# Nanobody design review: RNase P component 2

The target is RNase P component 2 from unclassified Candidatus Hadarchaeia.

Target sequence: MRRKRRYIAFEFMGEASKREISWAINHVLHARKMEVDKTMLKLVLYDTDSRRGLLRCGHKQVNEVKAAMLSIKKIGGKEASFVILGVSGTVKAAKRKFLAPA

Starting nanobody, numbered sequentially rather than by an antibody scheme: QVQLVESGGGLVQAGGSLRLSCAASERTISDYDMGWFRQAPGKEREFVAAISWSGRYTDYADSVKGRFTISRDNNKNTISLQMNSLKPEDTAVYYCAAGDPEGYYLVPEGYDHWGQGTQVTVSS

Structure prediction before any mutation:
């Protein structure tokens, strides 16, 4: 069965590396016991200068993953927040729509 | 390329304790997320515990939370799994795994390097 992918474009406000953001997302999904396909979940891109990135997930879990990201208020004891910029079916489209300079 | 060798497995009675060790060589583990997975006969490999490259973050499968503790010792280039209050359902081959910095720690696909496994058998 073919699994459809979605890419959540986001902006991150706070002090954390790509690795720390990835850990925090995995941790909150695990702690909430959400039924997400973790084999589809991957932080594909994160640019520290623009603070923008792409999180891949399964198409059926987009809303649950967005809610989990928005629930994160601290990473490493420091204040953190996410702003969802949009969702796309491909990395190329997500880059063009949400990550390109204005 | 990092190489991983597990040790410390064996036979133990229910309620007992066992400490697994994973020795790394060829490269330091200081840059890797590390994990323990286990596989019982006829079942898929399942997540047990993970520790971030910094040691700052840990997570556990619900079935082992409060009984198992993952730790790392970068000076000895090892990770360990302390297993207390062991149950027959903990019987499995236990695997040590190391992930590249951007891998997801909850799934086997997040890890690029694996040990050969060590058998843990818990008798009732």
């Amino acid at each position: 069965m073919r699994r459809k992918r979605r890419y959540i474009a986001f902006e991150f406000m706070g002090e954390a590396s790509k690795r720390e953001i990835s850990w925090a997302i995995n941790h909150v999904l695990h702690a909430r016991k959400m039924e997400v396909d973790k084999t589809m979940l991957k932080l594909v891109l994160y640019d520290t200068d623009s603070r923008r990135g792409l999180l891949r997930c399964g198409h059926k879990q987009v809303n649950e993953v967005k809610a989990a990201m928005l629930s994160i208020k601290k990473i490493g004891g420091k204040e953190a927040s996410f702003v969802i910029l949009g969702v796309s079916g491909t990395v190329k489209a997500a880059k063009r729509k949400f990550l390109a300079p204005a | 390329q990092v190489q991983l060798v597990e040790s410390g497995g064996g036979l133990v009675q229910a309620g007992g304790s066992l400490r697994l060790s994973c020795a790394a060589s060829e490269r330091t583990i200081s840059d890797y997320d590390m994990g323990w997975f286990r596989q019982a006969p006829g079942k898929e490999r399942e997540f047990v515990a993970a520790i971030s490259w910094s040691g700052r973050y840990t997570d556990y499968a619900d079935s082992v939370k409060g009984r198992f503790t993952i730790s790392r010792d970068n000076n000895k280039n090892t990770i360990s799994l302390q297993m207390n209050s062991l149950k027959p359902e903990d019987t499995a081959v236990y695997y040590c795994a190391a992930g590249d910095p951007e891998g997801y720690y909850l799934v086997p696909e997040g890890y690029d390097h694996w040990g050969q496994g060590t058998q843990v058998t818990v008798s009732s």

Every structure and outcome here comes from computed predictions of the interface, not from measurement.

## 1. p.Ala50Tyr

Binder Ala50, in CDR2, rests against target Trp23. With tyrosine there, predicted binding is greatly reduced. The nanobody cannot be placed reliably, probably because the ring needs too much room.

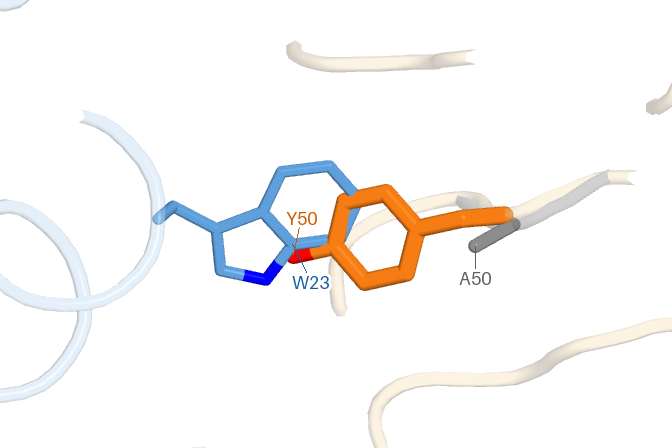
p.Ala50Tyr overlaid on the earlier pose beside target Trp23, with the old side chain gray, the new orange and the target blue. The close-ups each come from a single predicted structure, whose polar contacts are dashed; the text counts only contacts that most of the models share.

## 2. p.Ile51Ala

Binder Ile51 only grazes target Trp23. Alanine is predicted to be very damaging. No dependable complex emerges, suggesting that this side chain's bulk supports CDR2.

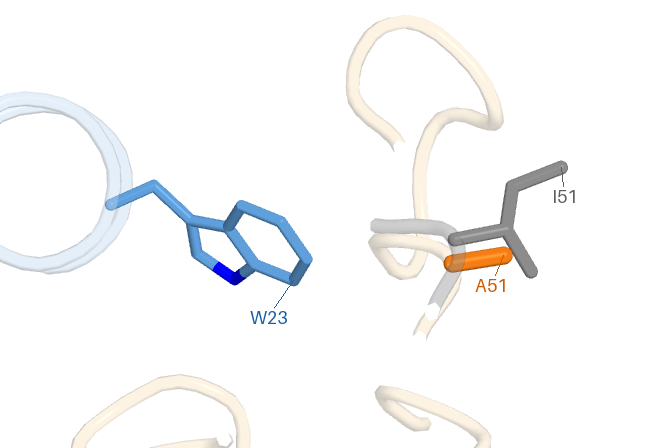
p.Ile51Ala near target Trp23.

## 3. p.Pro101Gln

Binder Pro101, in CDR3, lies against target Arg19. Glutamine improves predicted binding, and this becomes the working design. Gln101 still meets Arg19, while the hydrogen bond to target His30 passes from binder Asp59 to the Tyr60 backbone. These contacts do not clearly explain the gain.

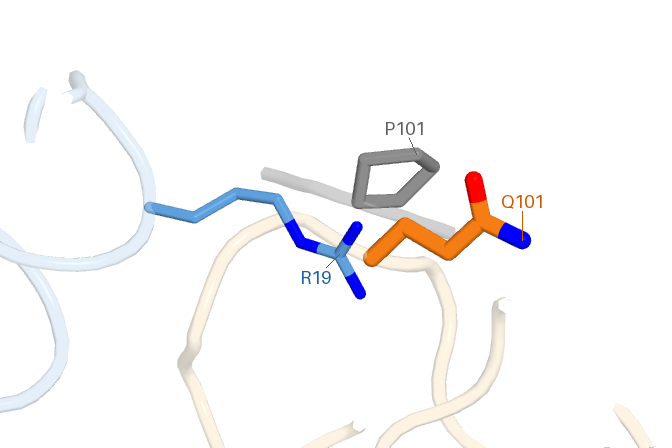
p.Pro101Gln beside target Arg19.

## 4. p.Glu102Tyr

Binder Glu102 forms a salt bridge with target Lys18, and its backbone hydrogen-bonds to target Ser22. The variant is predicted to bind worse. Tyr102 leans on target Lys18 and Arg19, but both polar links disappear and binder Gln101 leaves Arg19. In this setting, the packing apparently cannot repay those losses.

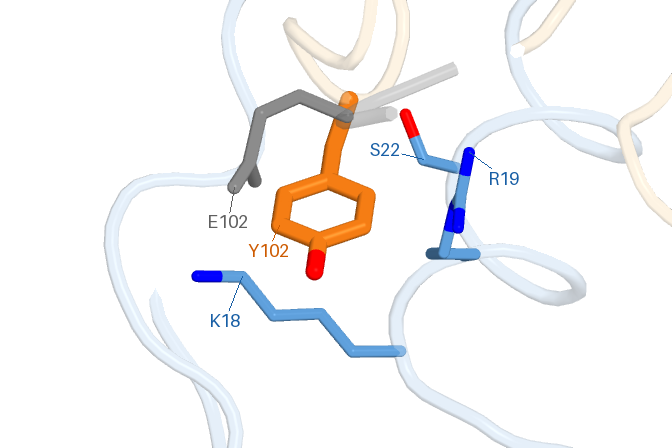
p.Glu102Tyr with target Lys18, Arg19 and Ser22.

## 5. p.Asp33Ala/p.Gln101Pro/p.Gly110Ser

Binder Asp33, in CDR1, pairs with target Arg19 and both touches and hydrogen-bonds to target Trp23. Gln101 meets Arg19, while Gly110 has no lasting partner. The design is far inferior by the score. Pro101 still reaches Arg19, but Ala33 and Ser110 make no steady contact. Emptying position 33 is a plausible cause, though not isolated.

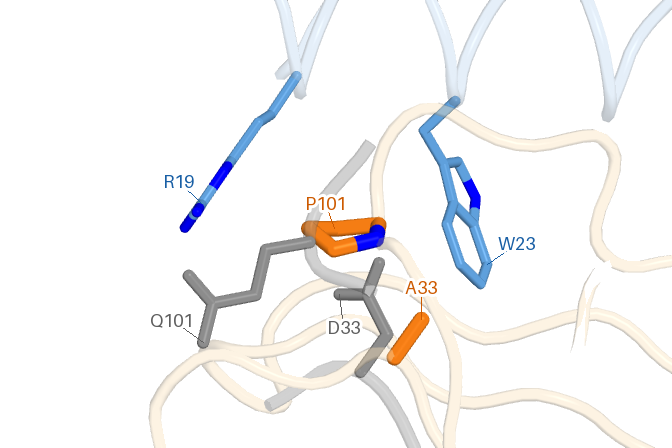
p.Gln101Pro/p.Asp33Ala with target Arg19 and Trp23.

## 6. p.Asp33Asn/p.Tyr105Arg/p.Leu106Phe

Binder Asp33 holds target Arg19 and Trp23. In CDR3, Tyr105 engages target Trp23, Asn26 and the His27 backbone, and Leu106 touches target Asn26, His30 and Lys38. Predicted binding is reduced. Asn33 keeps only the Trp23 packing, Arg105 bonds to the backbone of Trp23 instead of His27, and Phe106 loses Lys38. Any of these could contribute.

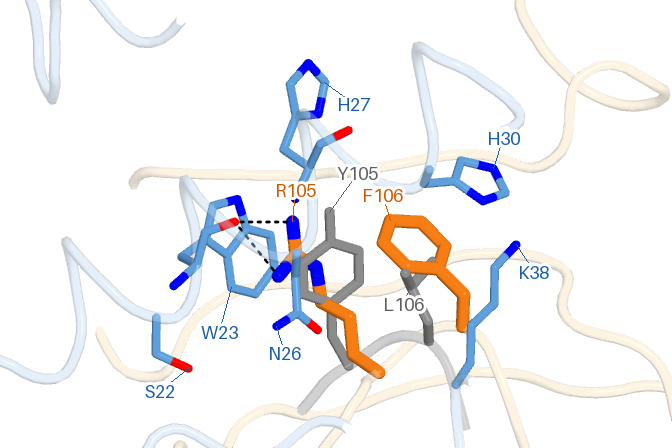
p.Tyr105Arg/p.Leu106Phe with target Trp23, Asn26, His27, His30 and Lys38.

## 7. p.Asp59Glu/p.Glu102Pro/p.Leu106Phe

Binder Asp59 engages target His27 and His30, Glu102 target Lys18 and Ser22, and Leu106 target Asn26, His30 and Lys38. Together the swaps are predicted to be very harmful. The binding position becomes uncertain; proline, which lacks both a charge and a backbone NH, may disrupt CDR3.

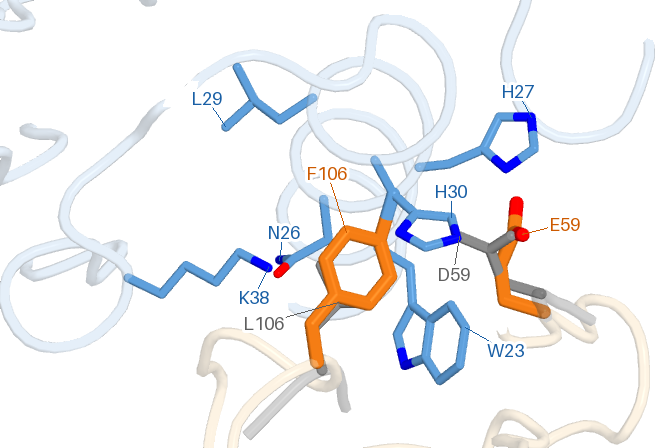
p.Leu106Phe/p.Asp59Glu near target Asn26, His27, His30 and Lys38.

## 8. p.Ile51Lys/p.Asp59Asn/p.Tyr104Glu

Binder Ile51 skims target Trp23, Asp59 meets target His27 and His30, and Tyr104 covers target Leu41 and Lys42. Predicted binding is sharply reduced, with no trustworthy placement. Charges replacing two largely nonpolar side chains may upset both fold and interface.

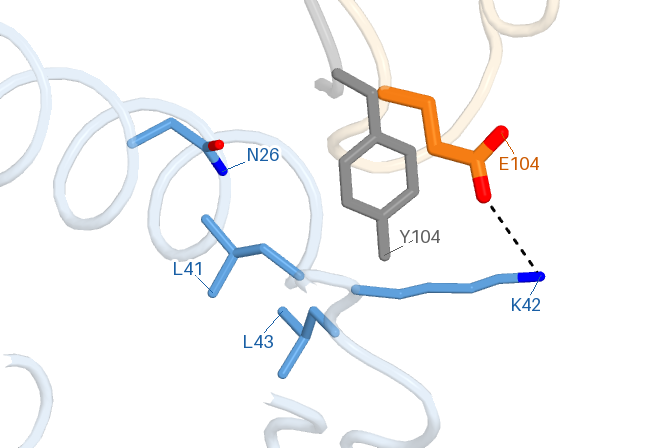
p.Tyr104Glu with target Asn26, Leu41, Lys42 and Leu43.

## 9. p.Ala50Val

The methyl of binder Ala50 contacts target Trp23. Valine is inferior by the score. It retains that contact, but binder Tyr105 loses its bond to target His27, and Leu106 leaves target Asn26 and Lys38. Among these neighbours, the extra bulk seems to shift CDR3.

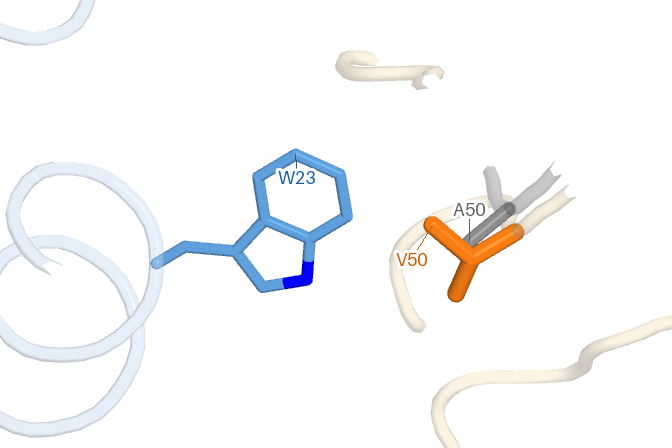
p.Ala50Val against target Trp23.

## 10. p.Asp33Val/p.Ile51Leu/p.Asp59Trp

Binder Asp33 bonds to target Arg19 and Trp23, Ile51 brushes Trp23, and Asp59 engages target His27 and His30. This combination is predicted to bind much worse. No reliable arrangement is found, perhaps because polar bonds vanish while tryptophan crowds the target helix.

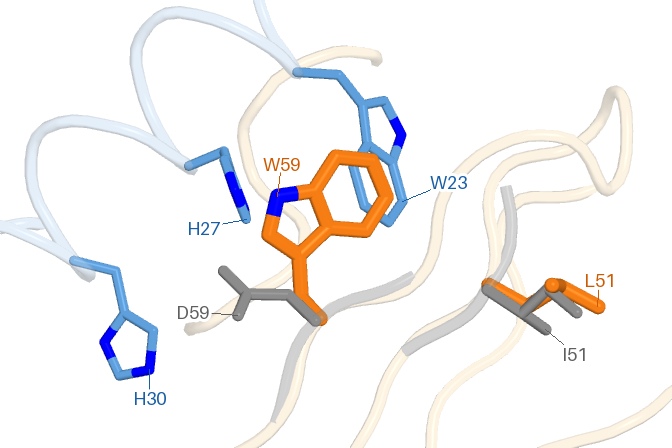
p.Asp59Trp/p.Ile51Leu overlaid on the earlier pose, with target Trp23, His27 and His30.

## 11. p.Gly103Arg/p.Tyr105Asp/p.Leu106Ile

Binder Gly103 lightly contacts target Ser22, Trp23 and Asn26, while Tyr105 and Leu106 cover that helix from Trp23 to His30. The swaps are predicted to be severely damaging, and the modelled complex is unreliable. Arginine may not fit, and aspartate probably cannot replace the aromatic surface.

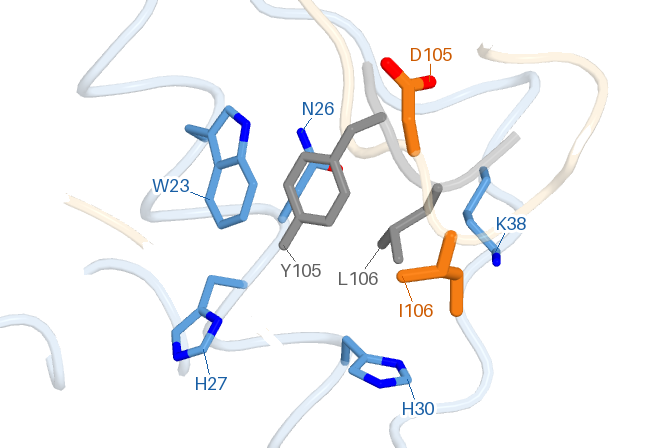
p.Leu106Ile/p.Tyr105Asp with target Trp23, Asn26, His27, His30 and Lys38.

## 12. p.Asp33Asn/p.Ala50Val/p.Gln101Pro

Binder Asp33 and Ala50 touch target Trp23, while Asp33 and Gln101 meet target Arg19. The trio is predicted to be advantageous and gives the new working design. Asn33, Val50 and now binder Trp53 gather around Trp23, binder Asp31 takes over the Arg19 salt bridge, and the Pro101 backbone bonds to target Ser22. Each swap appears in an earlier losing design, so their value probably depends on one another.

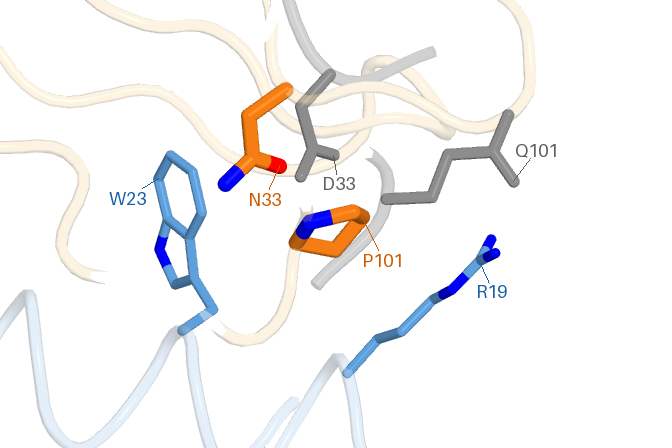
p.Asp33Asn/p.Gln101Pro with target Arg19 and Trp23.

## 13. p.Val50Ala/p.Ser52Asn/p.Glu102Asp

Binder Val50 and Ser52 flank target Trp23. Glu102 touches target Lys18 and bonds through its backbone to target Ser22 and Leu43. Predicted binding is greatly reduced. Ala50 and Asn52 still reach Trp23, and Asp102 forms a salt bridge with Lys18 but loses both backbone bonds. Binder Trp53 leaves Trp23, and Arg56 and Tyr57 lose polar links to target Glu20, suggesting that both loops are disturbed.

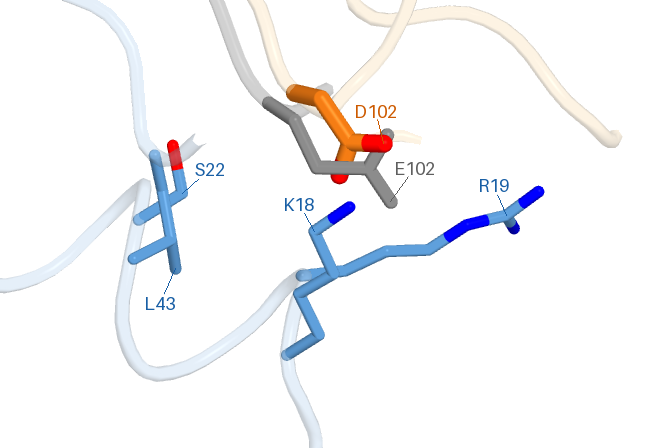
p.Glu102Asp with target Lys18, Arg19, Ser22 and Leu43.

## 14. p.Asp31Trp/p.Arg56Leu/p.Glu102Asp

Binder Asp31 pairs with target Arg19, Arg56 bonds to target Glu20 and Gly76, and Glu102 meets target Lys18, Ser22 and Leu43. The result is predicted to bind worse. Asp102 keeps its partners and adds a Lys18 salt bridge, but Trp31 hardly reaches Arg19 and Leu56 disengages. Losing the charge pair with Arg19 may be the cost.

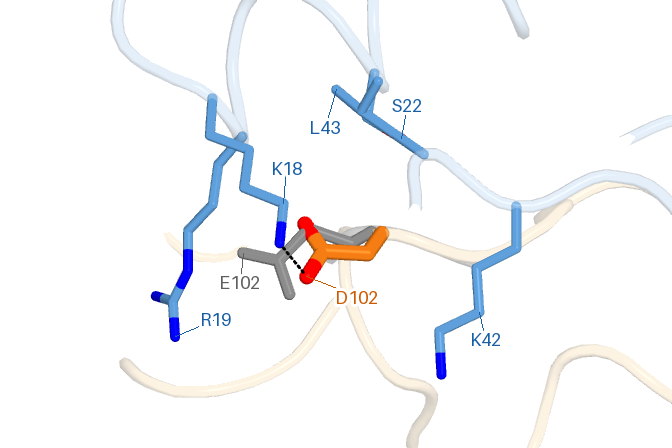
p.Glu102Asp among target Lys18, Arg19, Ser22, Lys42 and Leu43.

## 15. p.Ile51Val/p.Arg56Gly/p.Glu102Tyr

Binder Ile51 grazes target Trp23, Arg56 holds target Glu20 and Gly76, and Glu102 contacts target Lys18, Ser22 and Leu43. Superior by the score, this becomes the working design. Val51 stays peripheral, Gly56 has no lasting contact, and binder Tyr57 settles against Glu20. Tyr102 lies along Lys18 and Arg19 and, unlike in design 4, hydrogen-bonds to Arg19 and the Leu43 backbone. That may explain the gain, although no swap is isolated.

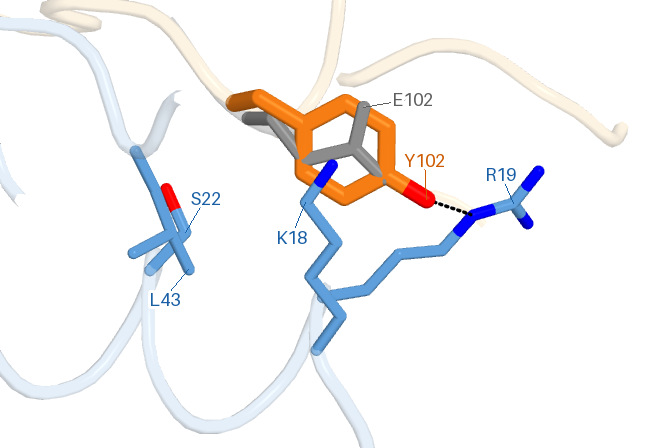
p.Glu102Tyr with target Lys18, Arg19, Ser22 and Leu43.

## 16. p.Tyr57Ile/p.Tyr102Leu/p.Tyr104Met

Binder Tyr57 contacts target Glu20, Trp23 and Gly76; Tyr102, target Lys18, Arg19 and Leu43; and Tyr104, target Val36, Lys38 and Leu41. Replacing all three is predicted to be very harmful. Ile57 retains only Trp23, Leu102 loses its hydrogen bonds, and Met104 trades Lys38 for target Asn26. Hydrophobicity alone seems insufficient.

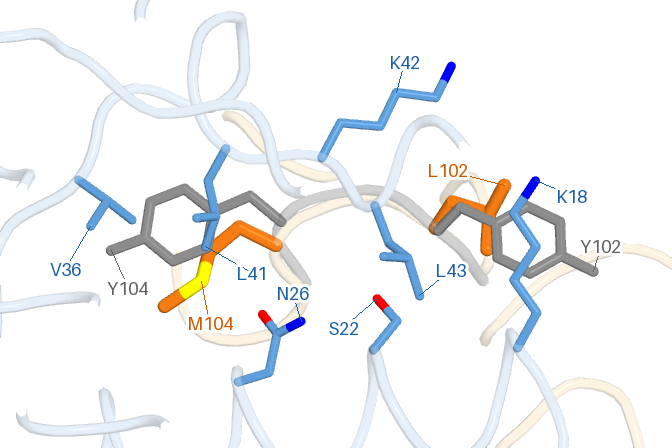
p.Tyr102Leu/p.Tyr104Met near target Lys18, Asn26, Val36, Leu41 and Leu43.

## 17. p.Asp31Glu/p.Tyr57Lys/p.Tyr105Trp

Binder Asp31 pairs with target Arg19, Tyr57 spans target Glu20, Trp23 and Gly76, and Tyr105 engages target Trp23, Asn26 and His27. The design is predicted to bind far worse. Glu31 preserves the salt bridge, Lys57 keeps only Trp23, and Trp105 spreads onto target His27 and His30 but loses the His27 backbone bond. The missing tyrosines are the likelier causes.

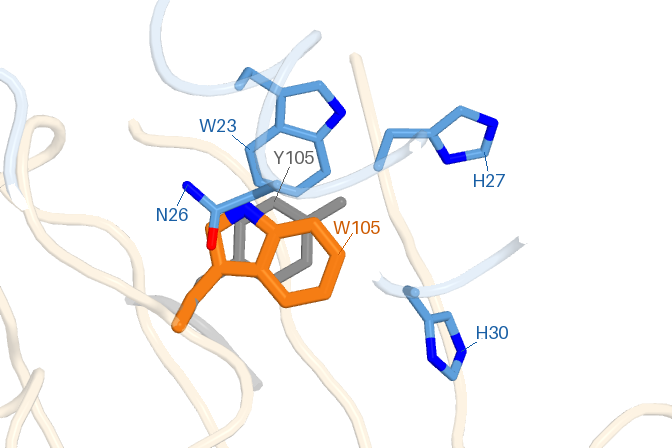
p.Tyr105Trp with target Trp23, Asn26, His27 and His30.

## The final design and what the target wants

Design 15 is best overall and is predicted to bind far better than the start. Its net change is p.Asp33Asn/p.Ala50Val/p.Ile51Val/p.Arg56Gly/p.Glu102Tyr.

Final sequence: QVQLVESGGGLVQAGGSLRLSCAASERTISDYNMGWFRQAPGKEREFVAVVSWSGGYTDYADSVKGRFTISRDNNKNTISLQMNSLKPEDTAVYYCAAGDPYGYYLVPEGYDHWGQGTQVTVSS

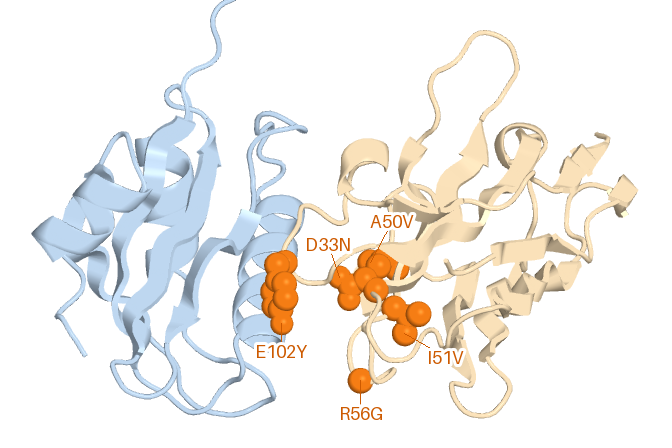
The final complex, with the target pale blue, the binder pale orange and side chains differing from the start as orange spheres.

The predictions favor enclosing target Trp23 with compact side chains at binder positions 33, 50 and 52 and aromatics at 53, 57 and 105. They also favor an acid at 31 facing target Arg19, with binder Asp59 and Leu106 retained at target His30.

Tyrosine appears to suit positions 57, 102 and 105 because it offers both a broad ring and a hydrogen-bonding hydroxyl, while binder Tyr104 covers the target loop around Lys38. The CDR3 backbone bonds to target Ser22, Asn26 and Leu43 look worth preserving; binder Arg56 appears dispensable in the final setting.

The predictions argue against tyrosine at 50, alanine at 51 and, from combined swaps only, charged or aliphatic replacements for the interface tyrosines. Val50 and Tyr102 each lose alone yet belong to the best design, so they are favored only with suitable accompanying swaps.